# Fitting a minibinder to the oily helices of a phosphoenolpyruvate protein kinase

How do you grip a surface that offers mostly leucine, valine and isoleucine? Such side chains form no hydrogen bonds, so a partner must recognize them by shape, while also accommodating the polar and charged residues scattered among them. This is the problem posed by a largely helical site on a phosphoenolpyruvate protein kinase from a Gammaproteobacteria bacterium.

The target sequence, which may be a single domain: MNHYLKRWQYLEIACRPQVWRRAIKTALLVGTLLMLINQGDLLMRMQLDRKTVLKIILTYLVPYLVSTTSSVAAIVEHERLAD

The starting binder, 87 residues with four helices: DSEMEEAIDRLLEILVSVDFGDEMDAFEQFSSEDAMSYFDEYVDYLVVFATGEDDPEEAEELKSYARQTRSQAKELFREVRRRRRRQ

A model of the two together, with the target as the first chain:
């Protein structure tokens, strides 16, 4: 029961415009910076195999998930206390 | 090289100027066991979906990469906070 409620709450809150717009901004800025730090050498050599593409995608998705999870946790805690 | 380092430094200064919400946005909430559990679950689903189930070694490598990237993101936010304090 609690897992279903937590998962449903997460999805509902994660879909709020304030959450995903911030997550996209975080993903674009932080992801691009991490790409330069981690994958810059591979990008300059133009070696775009399947594993490298998946790592590029993860480099952007990780900051997205960090921002979303942090925002959801903060909102859930705030709403709990307000009740 | 030095051009790459200059680009990284400029992006860091842009991050310093951008409002991500409060400074506890990623650090304290992300260190909780609940937040880490959700992160791991979603990464697992993504990696399995992207690789199929044909190559479990590739899937583990990608999961490890995602965890390393998370750690790097945390260090990046710490650097952003250090730069904000100097301003």
């Amino acid at each position: 029961m609690n897992h279903y409620l937590k998962r449903w709450q997460y999805l509902e809150i994660a879909c709020r415009p304030q959450v995903w717009r911030r997550a996209i901004k975080t993903a674009l800025l932080v992801g691009t910076l991490l790409m330069l730090i981690n994958q810059g050498d591979l990008l300059m050599r133009m070696q775009l195999d399947r594993k490298t593409v998946l790592k590029i995608i993860l480099t952007y998705l990780v900051p997205y998930l960090v921002s979303t999870t942090s925002s959801v946790a903060a909102i859930v805690e705030h709403e709990r206390l307000a009740d | 090289d030095s051009e790459m380092e200059e680009a990284i430094d400029r992006l860091l200064e842009i991050l310093v100027s951008v409002d991500f919400g409060d400074e506890m946005d990623a650090f304290e909430q992300f260190s909780s066991e609940d937040a880490m559990s959700y992160f791991d679950e979603y990464v697992d689903y993504l990696v399995v979906f992207a690789t199929g189930e044909d190559d479990p070694e590739e899937a583990e490598e990608l999961k490890s990469y995602a965890r390393q990237t998370r750690s790097q993101a945390k260090e990046l936010f710490r650097e952003v906070r250090r730069r904000r304090r100097r301003q």

Every structure here, and every gain, loss or tie, is a computational estimate rather than a measurement. Each design applies a few binder edits to the running best, initially the starting binder, and is compared with it.

## Around the hydrophobic face

What does V18->S + E61->W do?

Prediction: binding is essentially unchanged. Serine in the binder's loop gives up valine's contact with target K25 and L29. On helix 4, tryptophan lies against target K51 and K55 but cannot keep glutamate's salt bridges. These exposed charge pairs may be worth little, or the ring's packing may compensate. The starting binder remains the running best.

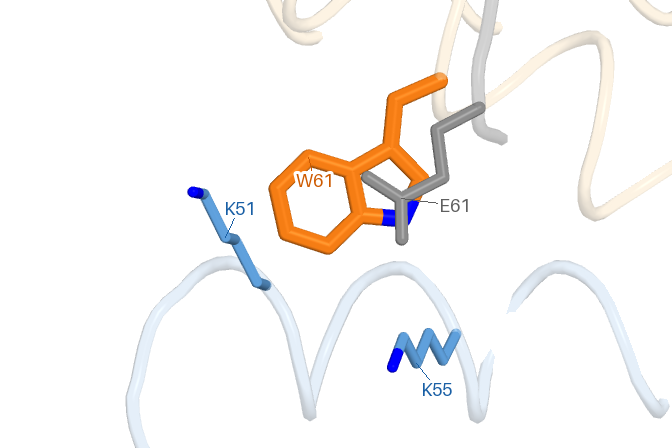
E61->W beside target K51 and K55, with the old side chain gray, the new one orange and target residues blue. The close-ups each come from a single predicted structure, whose polar contacts are dashed; only those that persist from model to model count as bonds in the text.

How does A26->S + L76->S fare?

Prediction: it ranks about level and is not kept. Binder position 26 only grazes the target with either residue. On helix 4, L76 rests on target L33 and L34, which the small, polar serine hardly reaches. That lost packing carries no evident cost.

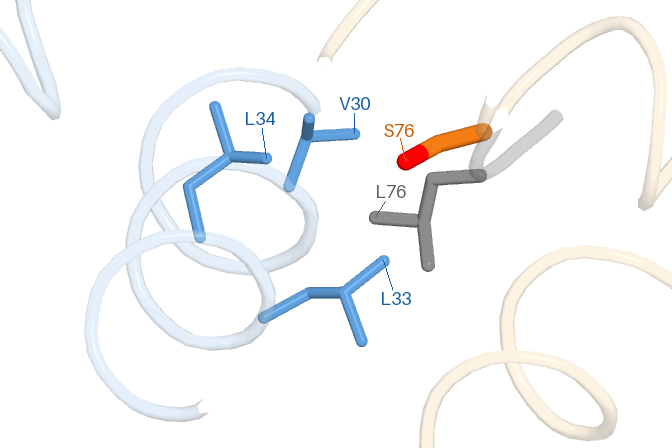
L76->S with target V30, L33 and L34.

What follows from I8->V + F30->M + Y38->L?

Prediction: binding holds steady, so the edits are dropped. On helix 1, the shorter valine keeps target L33 but loses L36 and I37. Binder M30 shifts from target V66 to S70 and A73, while binder L38 retains target Y10 and adds T69. All the replacements are hydrophobic, which may explain the tolerance.

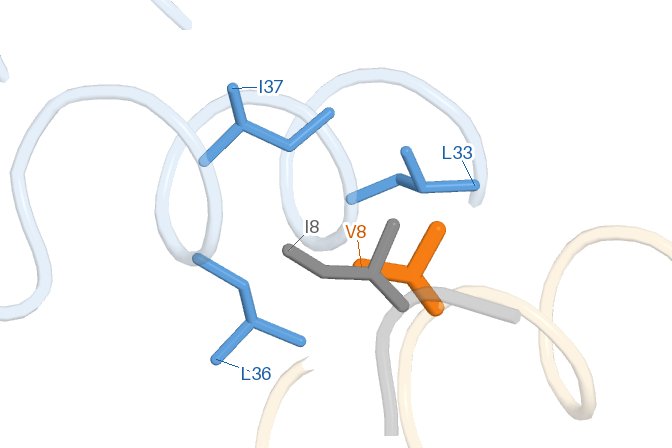
I8->V with target L33, L36 and I37.

Does D25->S + Q29->H on helix 2 change anything?

Prediction: there is no appreciable difference, and the running best stays. Binder position 25 has no lasting contact before or after. Histidine at 29 trades glutamine's contact with target S70 for one with A74, apparently an even exchange.

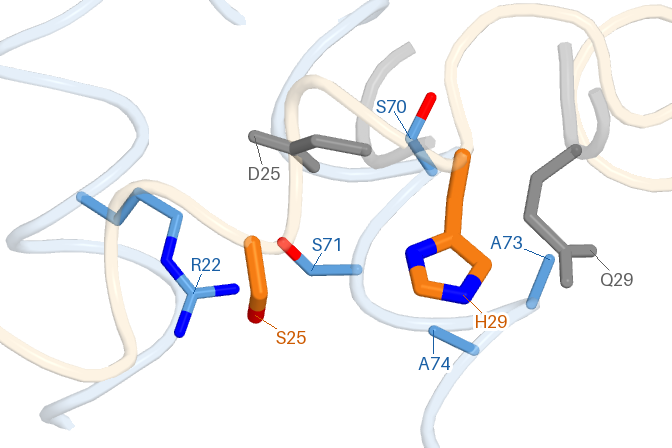
Q29->H + D25->S near target R22, S70, S71, A73 and A74.

What about L12->M + Q29->R + Y38->H?

Prediction: the rank is much the same, and nothing carries forward. Binder M12 covers target L33 as leucine does, and histidine's ring replaces tyrosine's against target Y10. Arginine at 29 finds no stable partner, suggesting that this binder position contributes little.

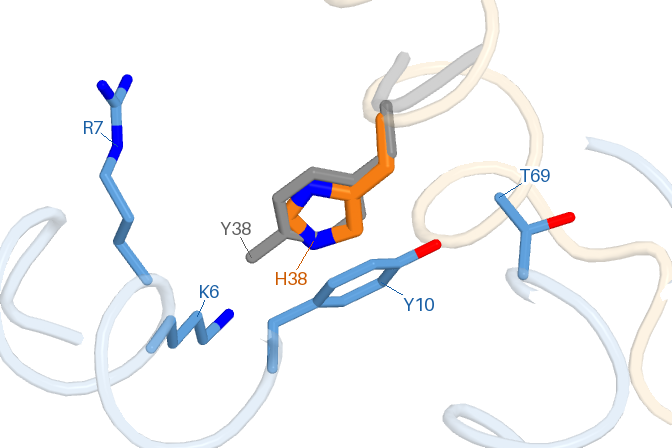
Y38->H among target K6, R7, Y10 and T69.

## Helices 1 and 4 near target V30

What happens with A73->M + L76->I?

Prediction: binding is improved, and this becomes the running best. Binder A73 scarcely reaches target V30 and L34, whereas the long, flexible methionine settles against V30, P63 and V66. Binder I76 preserves leucine's contacts with target L33 and L34. Elsewhere, binder E23 gains a hydrogen bond to target T26. Filling nonpolar space at 73 is a plausible cause, though the edits are not tested apart.

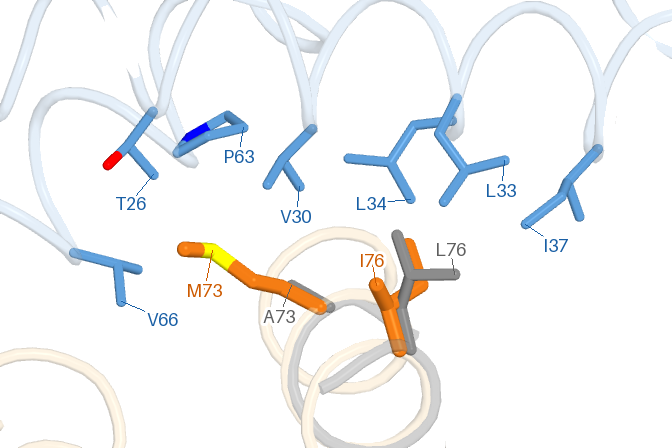
L76->I + A73->M with target T26, V30, L33, L34, I37, P63 and V66.

How does L15->I + D22->E + R70->I compare?

Prediction: it ranks higher and takes over as the running best. Binder L15 touches target L29, and the differently branched isoleucine extends this to V30 and L33. Binder E22 has no steady partner, and I70 only brushes target V62 and V66, where arginine leans on V66. Binder Y65 also gains a hydrogen bond to target N38. Better packing or removing a charge from an oily patch could each contribute.

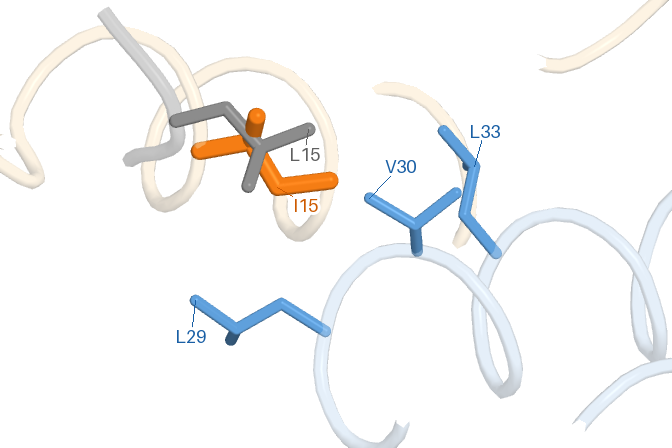
L15->I against target L29, V30 and L33.

## Helix 3 along the target

What is the effect of E33->Y + Y42->I?

Prediction: the pair is predicted to boost binding, and both edits join the running best. Binder Y42 by now makes only glancing contact with target L61 and L65, while isoleucine sits against Y10 and L65. A compact hydrophobic side chain may fit here better. Binder position 33 has no steady contact either way, so any contribution is probably indirect. Binder E23 also gains a salt bridge to target K25.

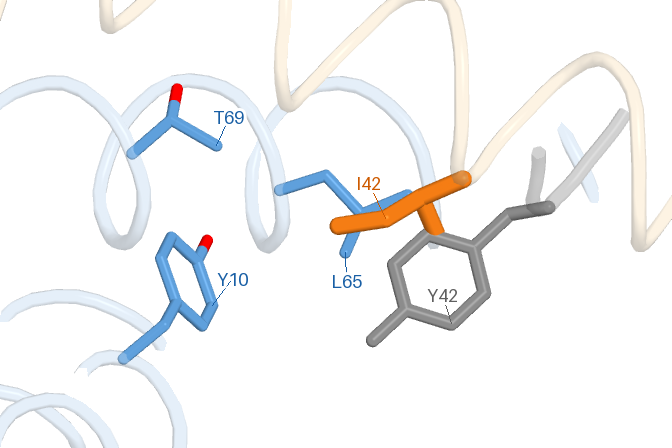
Y42->I with target Y10, L65 and T69, the old binder laid onto the new pose.

Where does M36->N + F39->L rank?

Prediction: it ranks lower and is discarded. Binder F39 spans target V62, L65 and V66, but leucine holds only L65. Position 36 makes no steady contact with either residue. The broad ring probably covers this patch better, although an effect of asparagine on the binder's helix is possible.

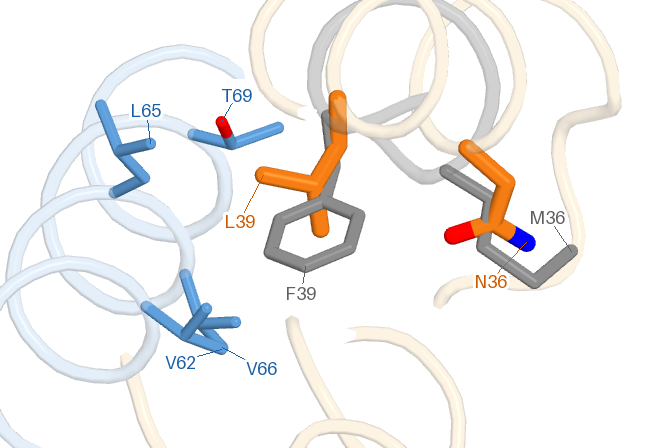
F39->L + M36->N with target V62, L65, V66 and T69.

What comes of D34->P + I42->H?

Prediction: binding is reduced, so the running best stands. The more polar histidine loses binder I42's hold on target Y10 and L65. Proline removes binder D34's faint contact with target H3 and Y4, and may disturb helix 3. Either edit could be responsible.

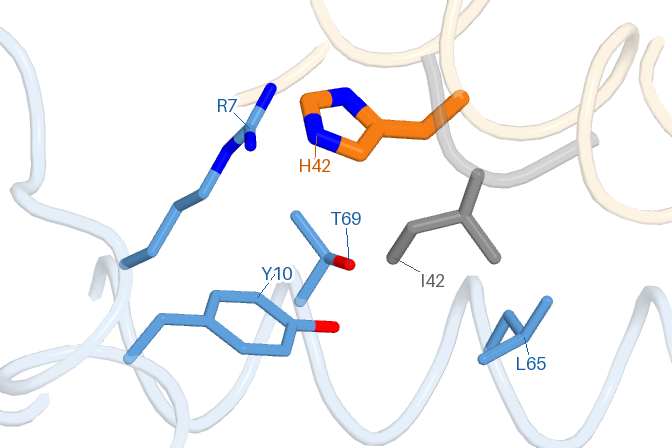
I42->H near target R7, Y10, L65 and T69.

And T51->V + R85->A?

Prediction: binding stays about where it is, and neither edit is retained. Binder T51 has no steady contact, and valine merely skims target R50 and L54. Binder position 85 remains uninvolved. Both appear too peripheral to matter much.

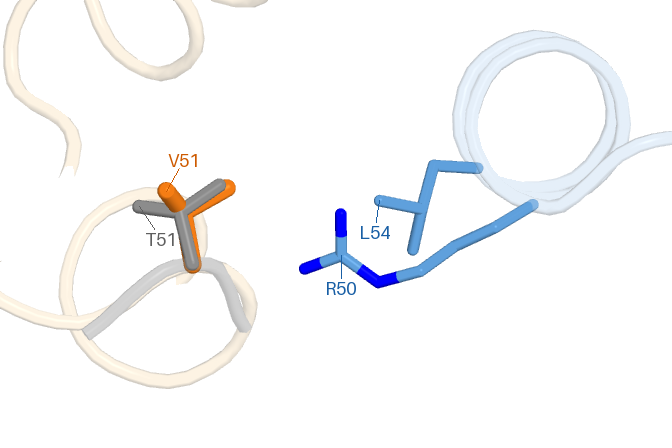
T51->V beside target R50 and L54.

## Ring and polar contacts across the site

What does F20->L + V48->R bring?

Prediction: the design ties with the running best, which stays. In the binder's loop, F20 touches target K25, T26, L29 and V30, while leucine keeps only K25. Position 48 has no steady partner as valine or arginine. Binder I15 regains contact with target L33, perhaps offsetting the loss, but an extensive contact is evidently not always an essential one.

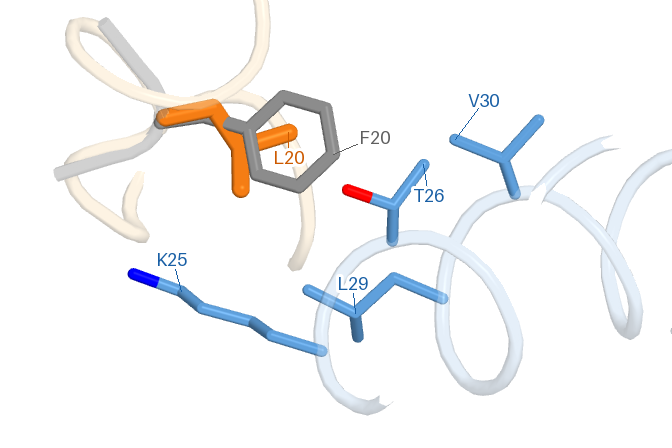
F20->L with target K25, T26, L29 and V30.

How does F39->L + E53->D + A59->V turn out?

Prediction: binding is sharply reduced, and the edits are dropped. Binder L39 again keeps target L65 while losing V62 and V66. Binder positions 53 and 59 make no steady contacts, yet M4 loses target G40 and M44, and D19 loses its backbone hydrogen bond to target K25. Suspicion of leucine at 39 grows, though the other edits may deepen the fall.

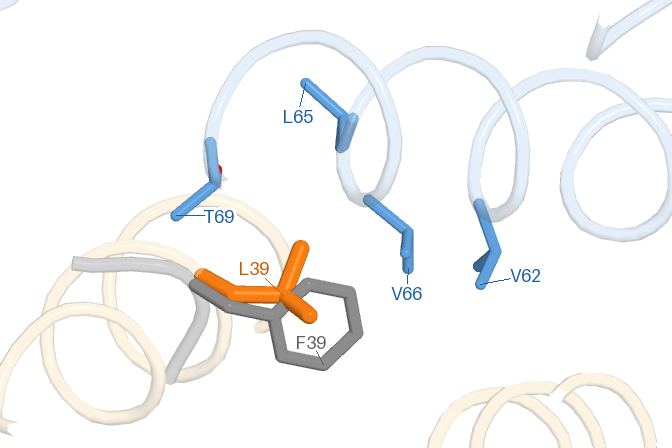
F39->L with target V62, L65, V66 and T69.

What happens under Y33->W + Q72->T?

Prediction: the design ranks far lower and is set aside. On helix 4, binder Q72 rests on target L34 and hydrogen-bonds to N38. Threonine touches L34 and I37 but loses that bond, probably because it is too short. Leaving an amide unpaired in oily surroundings can be costly. Binder W33, like Y33, has no steady contact, though an indirect effect cannot be excluded.

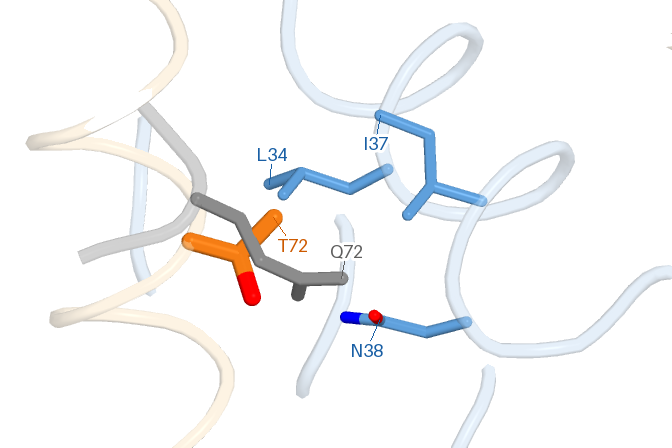
Q72->T with target L34, I37 and N38.

How does the interface respond to A26->Y + L46->F?

Prediction: binding is effectively unchanged, and the running best remains. Binder F46 widens leucine's contact with target L61 to include I57 and L58. Binder Y26 reaches target A74, but alanine's backbone hydrogen bond to target S70 disappears, and binder F20 loses some packing. Gains and losses may cancel.

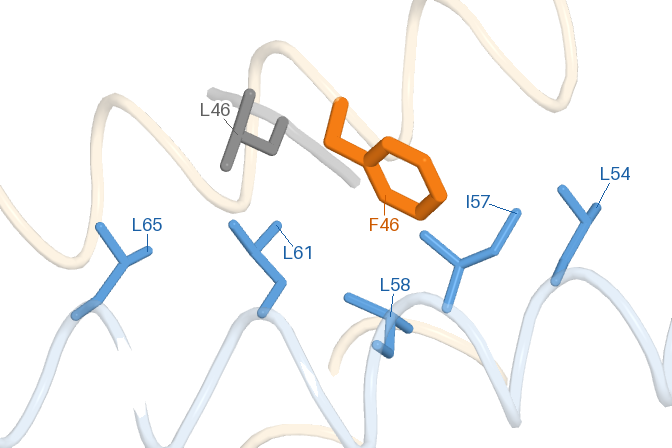
L46->F with target L54, I57, L58, L61 and L65.

What about F20->L + Y33->E + F39->L together?

Prediction: the combination is predicted to diminish binding greatly and is not kept. Binder L20 again retains only target K25, and L39 holds target V62 and L65 but loses V66. Binder E33 has no steady partner. Since leucine at 20 is tolerated in another combination, position 39 is the stronger suspect, although undoing Y33 or shrinking both rings at once may matter too.

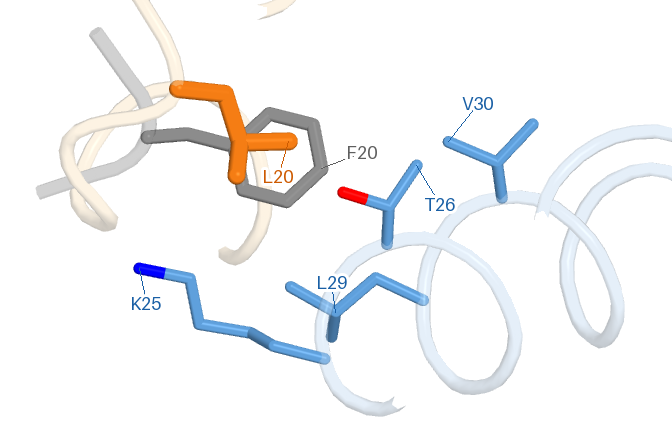
F20->L against target K25, T26, L29 and V30.

## Helix 1 and the binder's loops

What does L11->K + F77->R do?

Prediction: binding drops steeply, leaving the running best in place. Binder L11 lies on target T32 and L33, whereas lysine just grazes L36 and I37. Binder F77 covers target V30, and arginine makes no steady contact. Binder M4 also loses target L36, G40 and M44. These oily surfaces offer no acidic partner, so the new charges probably favor water over the interface.

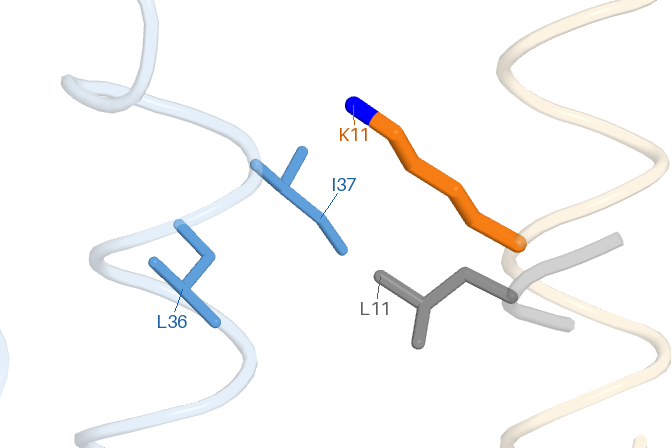
L11->K near target L36 and I37, the old binder laid onto the new pose.

How does D19->L + S32->A fare?

Prediction: it ranks much lower and is not adopted. Binder L19 touches target T26, but the backbone hydrogen bond from position 19 to target K25 is gone, as is binder F20's contact with K25. Binder S32 barely meets target A73, and alanine barely meets V66 and S70. Aspartate and serine often stabilize turns, so altered loop shape is a possible cause, though the contacts cannot settle it.

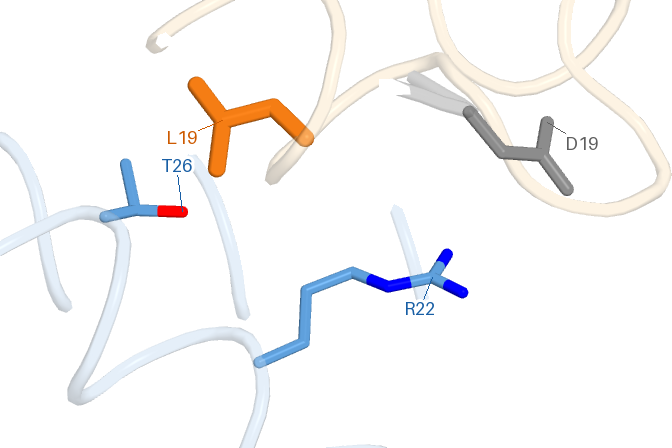
D19->L near target R22 and T26, the old binder laid onto the new pose.

## The assembled interface

The overall best carries L15->I + D22->E + E33->Y + Y42->I + R70->I + A73->M + L76->I. It ranks far above the starting binder, and its modelled interface is confident.

Its sequence: DSEMEEAIDRLLEIIVSVDFGEEMDAFEQFSSYDAMSYFDEIVDYLVVFATGEDDPEEAEELKSYARQTISQMKEIFREVRRRRRRQ

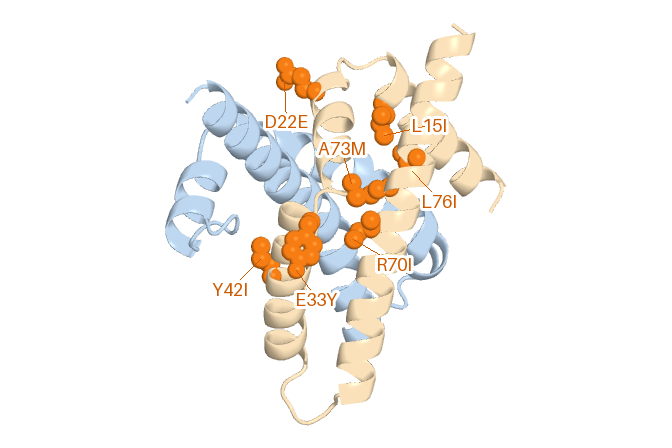
The whole final complex, with the target pale blue, the binder pale orange and side chains that differ from the start as orange spheres.

## What this target wants

The predictions favor close hydrophobic coverage of the target's helices. On the binder, that means phenylalanine at 39 over target V62, L65 and V66, a compact isoleucine at 42 against target Y10 and L65, and a long methionine at 73 reaching target P63 and V66. Binder L11, I15 and F77 supply nonpolar cover along the target stretch from L29 to L33. Because the edits come in groups, each assignment is an inference.

The favored design also satisfies the site's polar groups. Binder Q72 hydrogen-bonds to target N38, binder Y65 to target N38, Q39 and T59, and binder D19 makes a backbone hydrogen bond with target K25. Binder positions 8, 12, 20, 26, 29, 30, 38, 46, 61 and 76 appear more forgiving in the combinations tried.

The predictions argue against leucine at binder position 39, charges at 11 and 77, histidine at 42 together with proline at 34, a shortened side chain at 72, and replacing the polar loop residues at 19 and 32 with nonpolar ones.